# Minibinder design against archaeal 30S ribosomal protein S15

Target sequence: MAKKKELKKEKKNADSLSIEEIEETIVSLANAGHSPSKIGLILRDEYGVKNFYELSNGKSIQKVLSEHELLGEMPEDLLNLIRRSVILEKHLNKNKKDFSAKRGYEITVSKIRKLGKYYSKNGKLPLDWKYSAEQAALLVK

Starting binder sequence: SELERLKELGQYYYEIMRILSVLYRRSKNKKARRIIKRLEKIYQKKFERVAREYERAQREEEARSQ

The two are predicted to dock like this:
Amino acid sequence: MAKKKELKKEKKNADSLSIEEIEETIVSLANAGHSPSKIGLILRDEYGVKNFYELSNGKSIQKVLSEHELLGEMPEDLLNLIRRSVILEKHLNKNKKDFSAKRGYEITVSKIRKLGKYYSKNGKLPLDWKYSAEQAALLVK
Amino acid sequence: SELERLKELGQYYYEIMRILSVLYRRSKNKKARRIIKRLEKIYQKKFERVAREYERAQREEEARSQ
């Protein structure tokens, strides 16, 4: 009886490996401006992480946030290509018959996709990242 | 400005997606991987929404300049 309850409790606590990895997610949510209590609600309601504080051995969300570091940026060579694609797209919206610029845009996008595959294999881009002309302007300064 | 605010918000969502992808690749627990991927998809949708709003705001600003 007591052994089975301890094993079940240990299996719930073994999910603490997933909770610890989710702690890094909590850091990013706090950087997005979410309060600690809202972060806990998001983890519970949308991700099925029940009662994070019990599974984290009483470690507060604020303490987790104080222990983490910022992550790196998008690779600069990829970012430069994306910036060029934004400029070319804006030009083509005003000059639809500039076929030389259209070819340059298509070449630039091809390079972006190849380099994106390379960086995705290296783990430097989001999951299933793909170039999108709609999103490109947000990715550059 | 509205464009600057949207750009900063979009870049922030992108950073969150990248952090989540690192957590996904490091995780070996199947339950944690499902949770992280679902969270990444939610922020991907937020990023896509901001992108549409940014494009709309750019067109409106260009129309006022003409």
């Amino acid at each position: 009886m007591a052994k089975k309850k301890e094993l079940k409790k240990e299996k719930k606590n073994a999910d603490s490996l997933s909770i610890e990895e989710i702690e890094e997610t909590i850091v990013s949510l706090a950087n997005a401006g979410h309060s600690p209590s809202k972060i806990g609600l998001i983890l519970r309601d949308e991700y099925g992480v029940k009662n994070f504080y019990e599974l984290s051995n009483g470690k507060s969300i604020q303490k987790v946030l104080s222990e983490h570091e910022l992550l790196g940026e998008m690779p600069e060579d990829l970012l430069n290509l994306i910036r060029r694609s934004v400029i070319l797209e804006k030009h083509l919206n005003k000059n639809k018959k500039d076929f030389s610029a259209k070819r340059g845009y298509e070449i630039t996008v091809s390079k972006i996709r190849k380099l994106g595959k390379y960086y995705s294999k290296n783990g430097k881009l989001p999951l299933d990242w793909k170039y999108s002309a709609e999103q490109a302007a947000l990715l550059v300064k | 400005s509205e464009l600057e605010r949207l750009k900063e918000l979009g870049q922030y969502y992108y950073e969150i997606m990248r952090i989540l992808s690192v957590l996904y690749r490091r995780s070996k627990n199947k339950k944690a991987r499902r949770i992280i991927k679902r969270l990444e998809k939610i922020y991907q949708k937020k990023f896509e929404r901001v992108a549409r709003e940014y494009e709309r705001a750019q067109r409106e600003e260009e129309a006022r300049s003409q």

All structures and binding effects described here were computed, and none was measured.

## 1. L23F, Y24M, K31R, E48I

This mutant was predicted to bind far less avidly than the parent sequence, at this point the starting design. In helix 1 of the binder, L23 had rested against target E21 and T25, and Y24 against target L127. In helix 2, K31 and E48 had only grazed the target. The mutant could not be placed reliably, so its contacts offered no explanation.

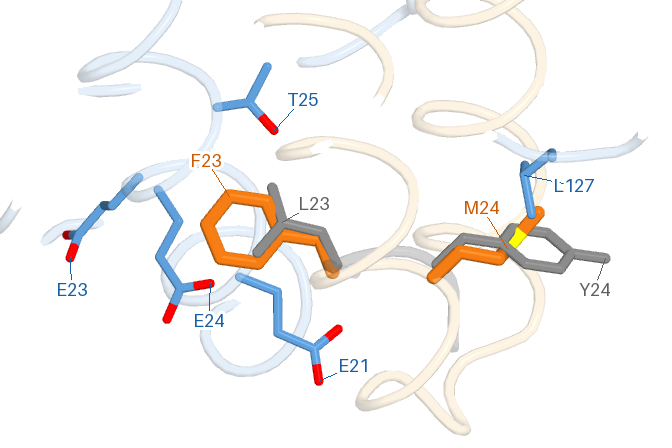
L23F and Y24M overlaid on the earlier pose near target E21, T25 and L127, with old side chains gray, new ones orange and target residues blue. Only one of the repeated predictions is pictured each time, with dashes for its possible hydrogen bonds; the text follows the consensus of the predictions, so the two can differ.

## 2. Q11L, R18M

Set against the parent sequence, this mutant was a stronger predicted binder, and both helix 1 swaps were kept. Binder Q11 had hydrogen-bonded to the backbone of target L138, whereas L11 packed against that residue. M18 gave up the arginine's backbone bond to target G72 and lay along target K124, L125 and P126 in a shifted pose. Nonpolar side chains may have suited these leucine- and proline-bearing surfaces, though neither swap was tested alone.

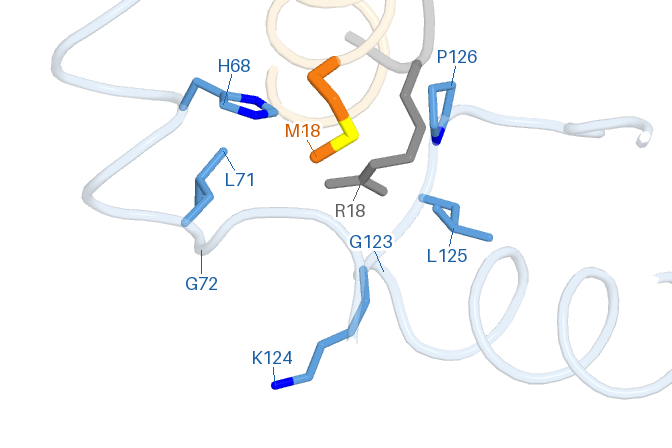
R18M beside target G72, K124, L125 and P126.

## 3. K7R, V22K, Y54F, R59K

With these swaps, binding was expected to strengthen, and all four entered the parent sequence. Binder K7 had bonded to the backbone of target L138. R7 bonded to the backbones of both L138 and V140 and touched K141, as arginine's broad, donor-rich tip allows. Binder K22 formed a salt bridge with target E73, where valine had only brushed L71. F54 retained the tyrosine's packing on target A137 and L138, and position 59 stayed clear. The new polar contacts plausibly supplied the gain.

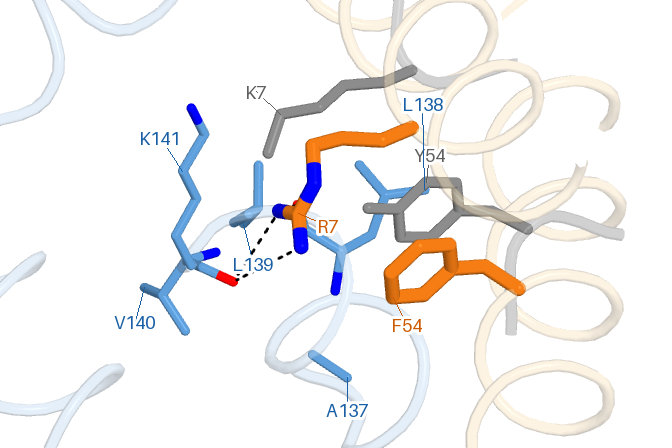
K7R and Y54F near target A137, L138, V140 and K141.

## 4. Y14F, F54Y

The mutant was predicted to bind less avidly than the parent sequence and was dropped. Binder F14 kept target M74 and P126, exchanged L71 for L70 and reached W129 and L139, while binder L11 lost target L71. Y54 packed just as F54 had. The broader contacts of F14 did not explain the decline.

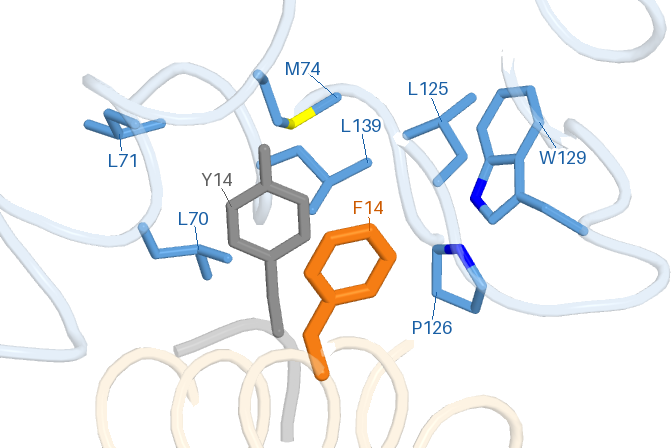
Y14F among target M74, P126, W129 and L139.

## 5. Y12F, R26Q, F47Y

This mutant was modelled as about equivalent to the parent sequence, which stayed in place. Binder residue 12 moved from target P36 to H34 and I39, and residue 26 remained out of contact. In helix 2, the hydroxyl of Y47 allowed a hydrogen bond to target Q135 on top of the existing packing, without net benefit.

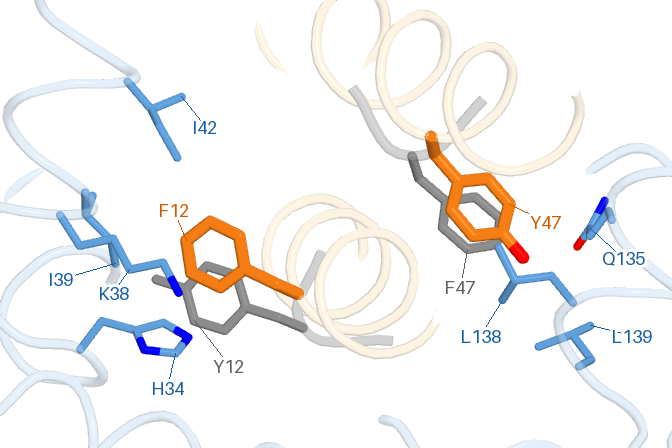
Y12F and F47Y near target H34, I39 and Q135.

## 6. L6M, R7A, Y12E, L39M

Binding was predicted to weaken with these swaps, and none was retained. Binder A7 still touched target K141 but had no side-chain donor for the L138 and V140 backbone, one likely cost. E12 and M39 lost the packing that their predecessors had made on target P36 and I26, respectively. Position 6 remained marginal.

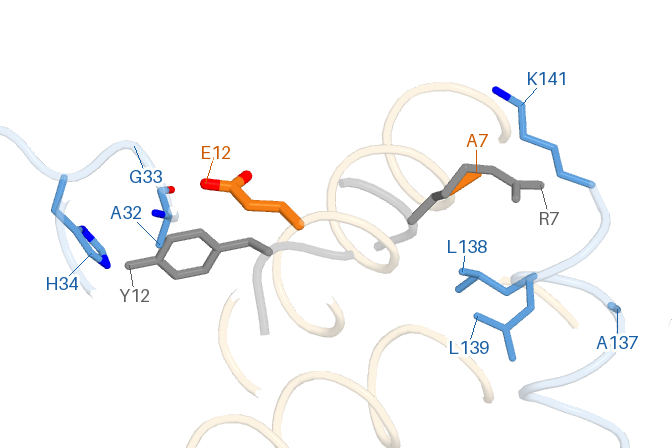
Y12E and R7A with target H34, L138 and K141.

## 7. I19F, R25K

This mutant was expected to bind less avidly than the parent sequence and was set aside. Binder R25 had bonded to the backbones of target S120 and L125. K25 bonded to S120 and K121 instead, suggesting that lysine's compact tip could not bridge the same span. Binder F19 lost the isoleucine's faint contact with target V64.

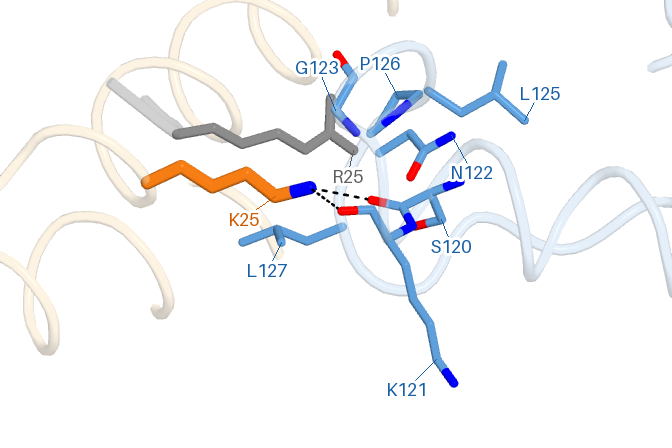
R25K beside target S120, K121, G123 and L125.

## 8. L11F, E15S, R25K, I42F

Against the parent sequence, this mutant was a weaker predicted binder and was discarded. Binder L11 had nestled against target L70, L71 and L138, but the bulkier F11 only skimmed L138 and L139. The short S15 lost the glutamate's packing on target L65, H68 and L70. K25 again traded the target L125 bond for K121, and position 42 made no lasting contact. Any of these losses could have contributed.

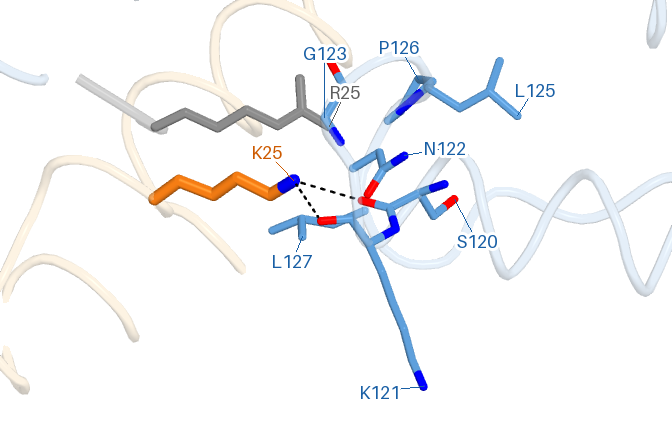
R25K against the target segment from S120 to L127.

## 9. R7E, K59S

These swaps were computed to weaken binding and were not kept. Binder E7 touched target L138 and K141, but a carboxylate cannot donate hydrogen bonds to backbone carbonyls, and the arginine's bonds vanished. In the shifted pose, binder L11 left target L71 and L138, while binder R26 gained a salt bridge to target E67. Position 59 stayed off the interface, making R7E the likelier cause.

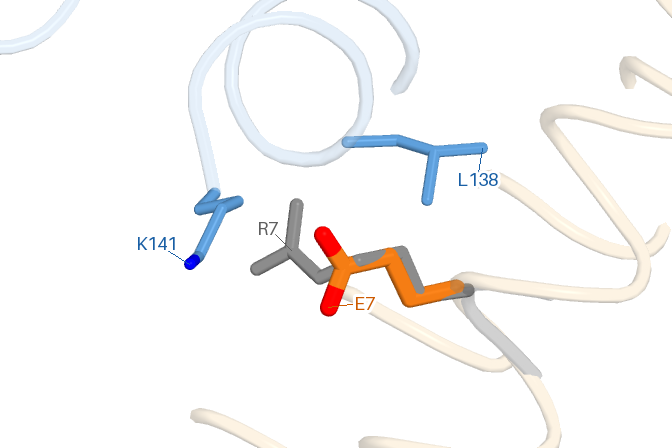
R7E near target L138 and K141, with the old binder overlaid on the new pose.

## 10. G10N, E15F, F47Y

The mutant was predicted to bind less avidly than the parent sequence, which was retained. Binder N10 and Y47 both hydrogen-bonded to target Q135, and F15 added target V64 to the glutamate's contacts. However, the pose moved, separating binder L11, F54 and E55 from target L138, A137 and E134, respectively. The new contacts may have come at the expense of established ones.

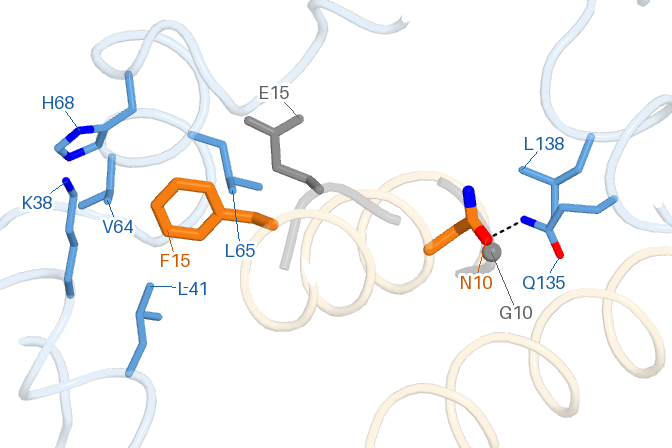
E15F and G10N near target V64, L65, H68, Q135 and L138.

## 11. L20M, S21A, E55Y

Compared with the parent sequence, this mutant was a stronger predicted binder, and all three swaps were carried forward. Binder E55, in helix 2, had sat close to the like-charged target E89 and E134. Y55 packed against both and hydrogen-bonded to E89, plausibly replacing repulsion with attraction. Binder A21 kept its packing on target P126 and L127 but lost the serine's bond to the L127 backbone, to which binder E40 now bonded. Position 20 had no steady contact either way.

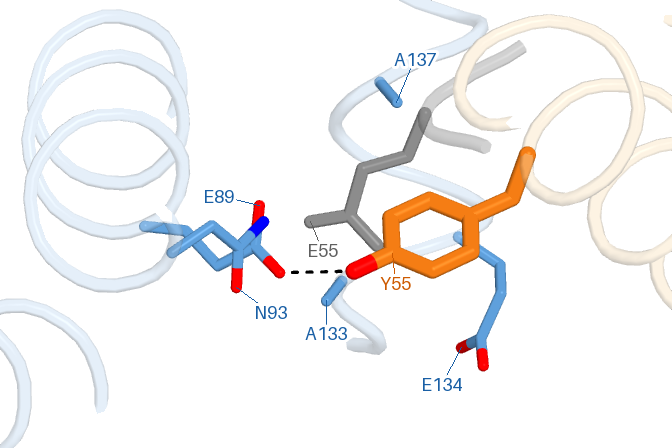
E55Y beside target E89 and E134.

## 12. Y14F, I19R, K31L, I42V

With these swaps, binding was expected to weaken, and the parent sequence stood. Binder F14 again reached target W129 and L139 while keeping P126. Binder R19 left target L65 for the target's own I19, L31 gained target A30, P36 and I39, and V42 stayed clear. As in mutant 4, extra nonpolar contacts accompanied a decline that they did not explain.

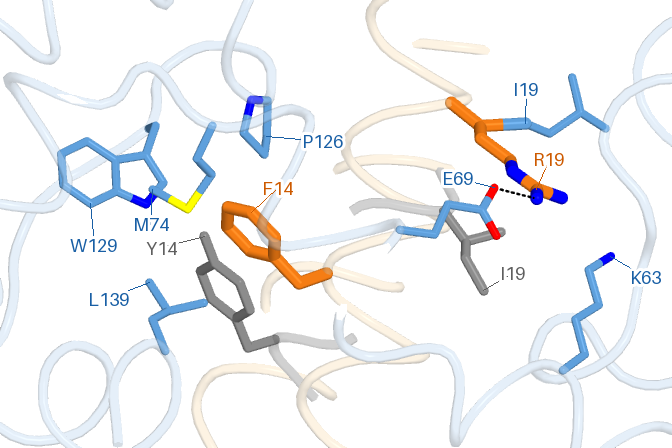
Y14F and I19R near target I19, P126, W129 and L139.

## 13. A21S, Y24R, Y55L

This mutant was predicted to bind far less avidly than the parent sequence and was rejected. Binder L55 still touched target E134 but, shorter and without a hydroxyl, lost E89 entirely. R24 stayed on target L127, though perhaps less snugly than an aromatic ring. S21 regained its bond to the L127 backbone, while binder E40 lost its packing there and approached the like-charged target D128. The large drop could not be assigned to one swap.

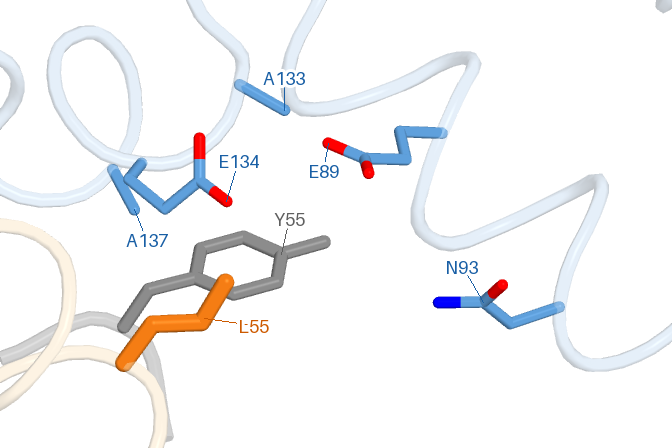
Y55L near target E89 and E134.

## 14. Y12H, E15R, M18F, M20L

Relative to the parent sequence, this mutant was a far weaker modelled binder and was dropped. Binder H12 lost target H34, R15 made only glancing contacts, and L20 remained free. F18 kept target L125 and P126 but lost K124. Binder Y14 and M17 also came off P126, and A21 off L127, suggesting that helix 1 had been unseated from this target loop.

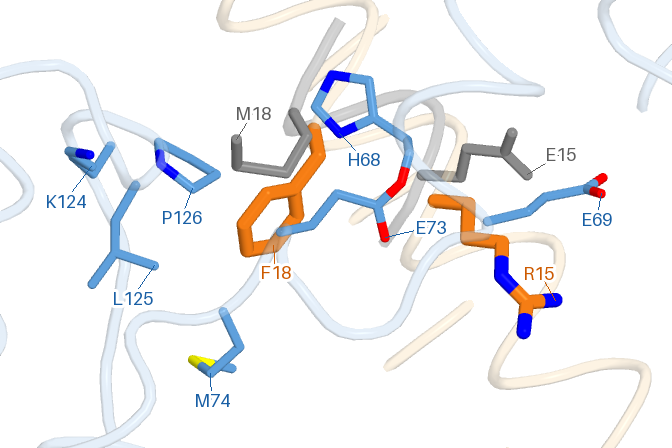
M18F and E15R near target H68, E69, K124, L125 and P126.

## 15. E8G, F54Y

Predicted binding persisted about unchanged with these swaps, so the parent sequence was kept. Binder position 8 had no steady contact before or after, and Y54 covered target A137 and L138 just as F54 had. One backbone bond from binder R7 moved from target V140 to L139. The apparent tolerance of Y54 pointed to Y14F as the likelier liability in mutant 4.

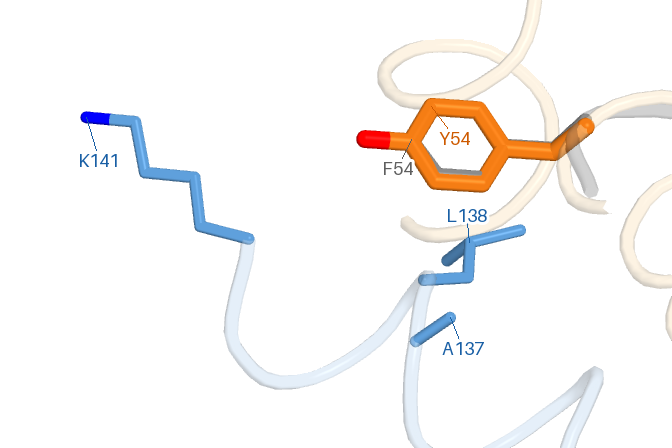
F54Y beside target A137 and L138.

## 16. Y24Q, L39W

The mutant was expected to bind far less avidly than the parent sequence and was discarded. Binder Q24 lost the tyrosine's packing on target L127, while W39 merely exchanged a faint contact with target I22 for one with G33. Binder Y14 and M17 left target P126, and M18 left K124. Removing the ring at position 24 may have loosened the hold on this whole loop.

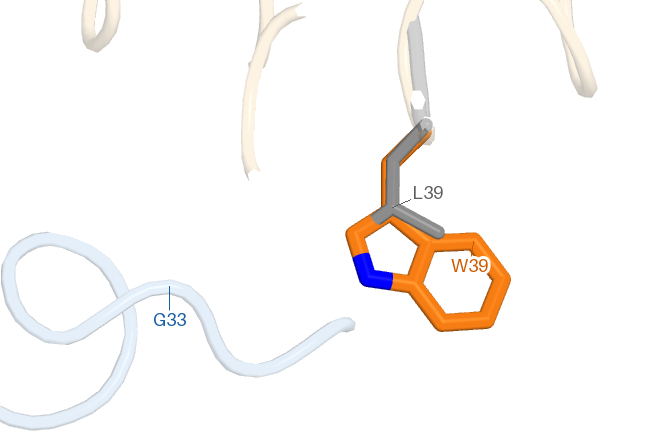
L39W near target G33, with the old binder overlaid on the new pose.

## 17. E15M, M17L, K37R

Set against the parent sequence, this mutant was a weaker predicted binder and was not adopted. Binder M15 scarcely reached target L71, and L17 kept the methionine's contact with target P126. R37 stayed on target L127 and added a salt bridge to D128. Meanwhile binder E40 lost its bond to the L127 backbone and neared the acidic D128, and binder I19 left target L65. These losses may have outweighed the salt bridge.

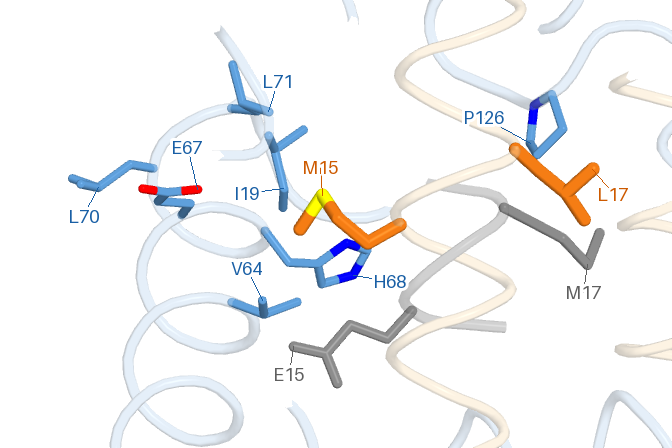
E15M and M17L near target L71 and P126.

## 18. R7Q, A21H

Binding was computed to weaken sharply with these swaps, and neither was kept. Binder Q7 preserved the backbone bonds to target L138 and V140, though without arginine's charge. H21 bonded to the backbones of target G123 and L125 but left L127. Binder Y14, M18 and Y24 lost target P126, K124 and L127, respectively, suggesting that histidine was too large for the alanine's place against the loop.

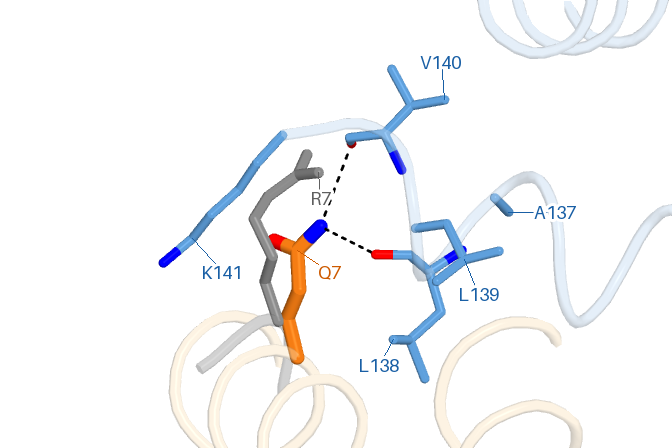
R7Q beside target L138, V140 and K141.

## 19. L11K, Y12F, I16K

This mutant was predicted to bind far less avidly than the parent sequence and was rejected. Binder K11 only grazed target L138 and L139, where leucine had packed against L138. F12 lost target H34, K16 made no steady contact, and binder I19 left target L65. Since Y12F had been tolerated in mutant 5, the new lysines were the likelier cause, particularly the charge beside the target's leucines.

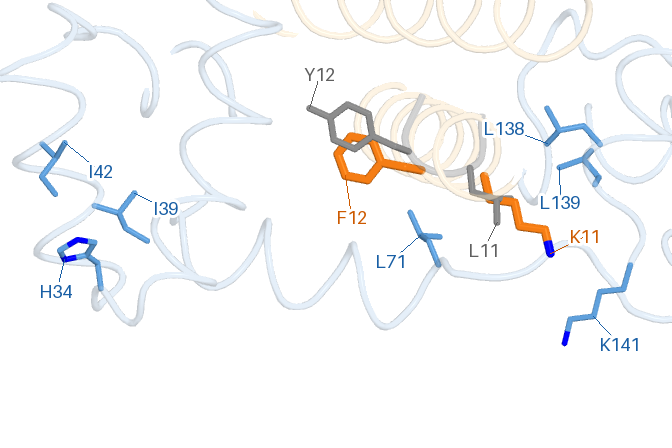
L11K and Y12F near target H34, L138 and L139.

## The final design

The best design was mutant 11, carrying K7R, Q11L, R18M, L20M, S21A, V22K, Y54F, E55Y and R59K. It was predicted to bind far more strongly than the starting design, with a confidently modelled interface.

Final binder sequence: SELERLRELGLYYYEIMMIMAKLYRRSKNKKARRIIKRLEKIYQKKFERVAREFYRAQKEEEARSQ

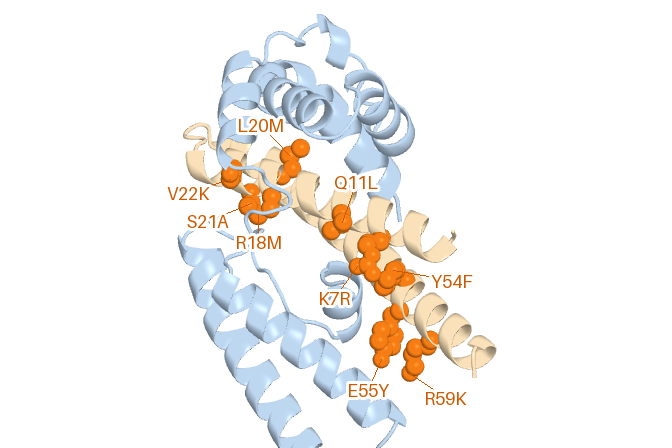
The final complex, with the target pale blue, the binder pale orange and side chains that differ from the start as orange spheres.

## What the predictions favored

The predictions favored close packing on the target's K124–L127 loop, supplied by binder Y14, M17, M18, a small residue at 21 and the ring of Y24. Binder R25 and E40 added hydrogen bonds to the target backbone at and beside this loop. Near the target's C-terminus, the preferred binder residues were arginine at 7 for backbone bonding, leucine at 11 against target L138, and phenylalanine or tyrosine at 47 and 54. Facing the acidic target E89 and E134, tyrosine at binder position 55 was favored over glutamate or leucine.

Swaps to avoid included replacing R7 or Y24, removing the hydroxyl of Y14, and introducing lysine at 25, histidine at 21, or lysine or phenylalanine at 11. All were tested alongside other swaps, so their individual effects remained inferences. Added contacts were a poor guide to predicted binding, especially when the binder shifted off target P126, L127 or L138.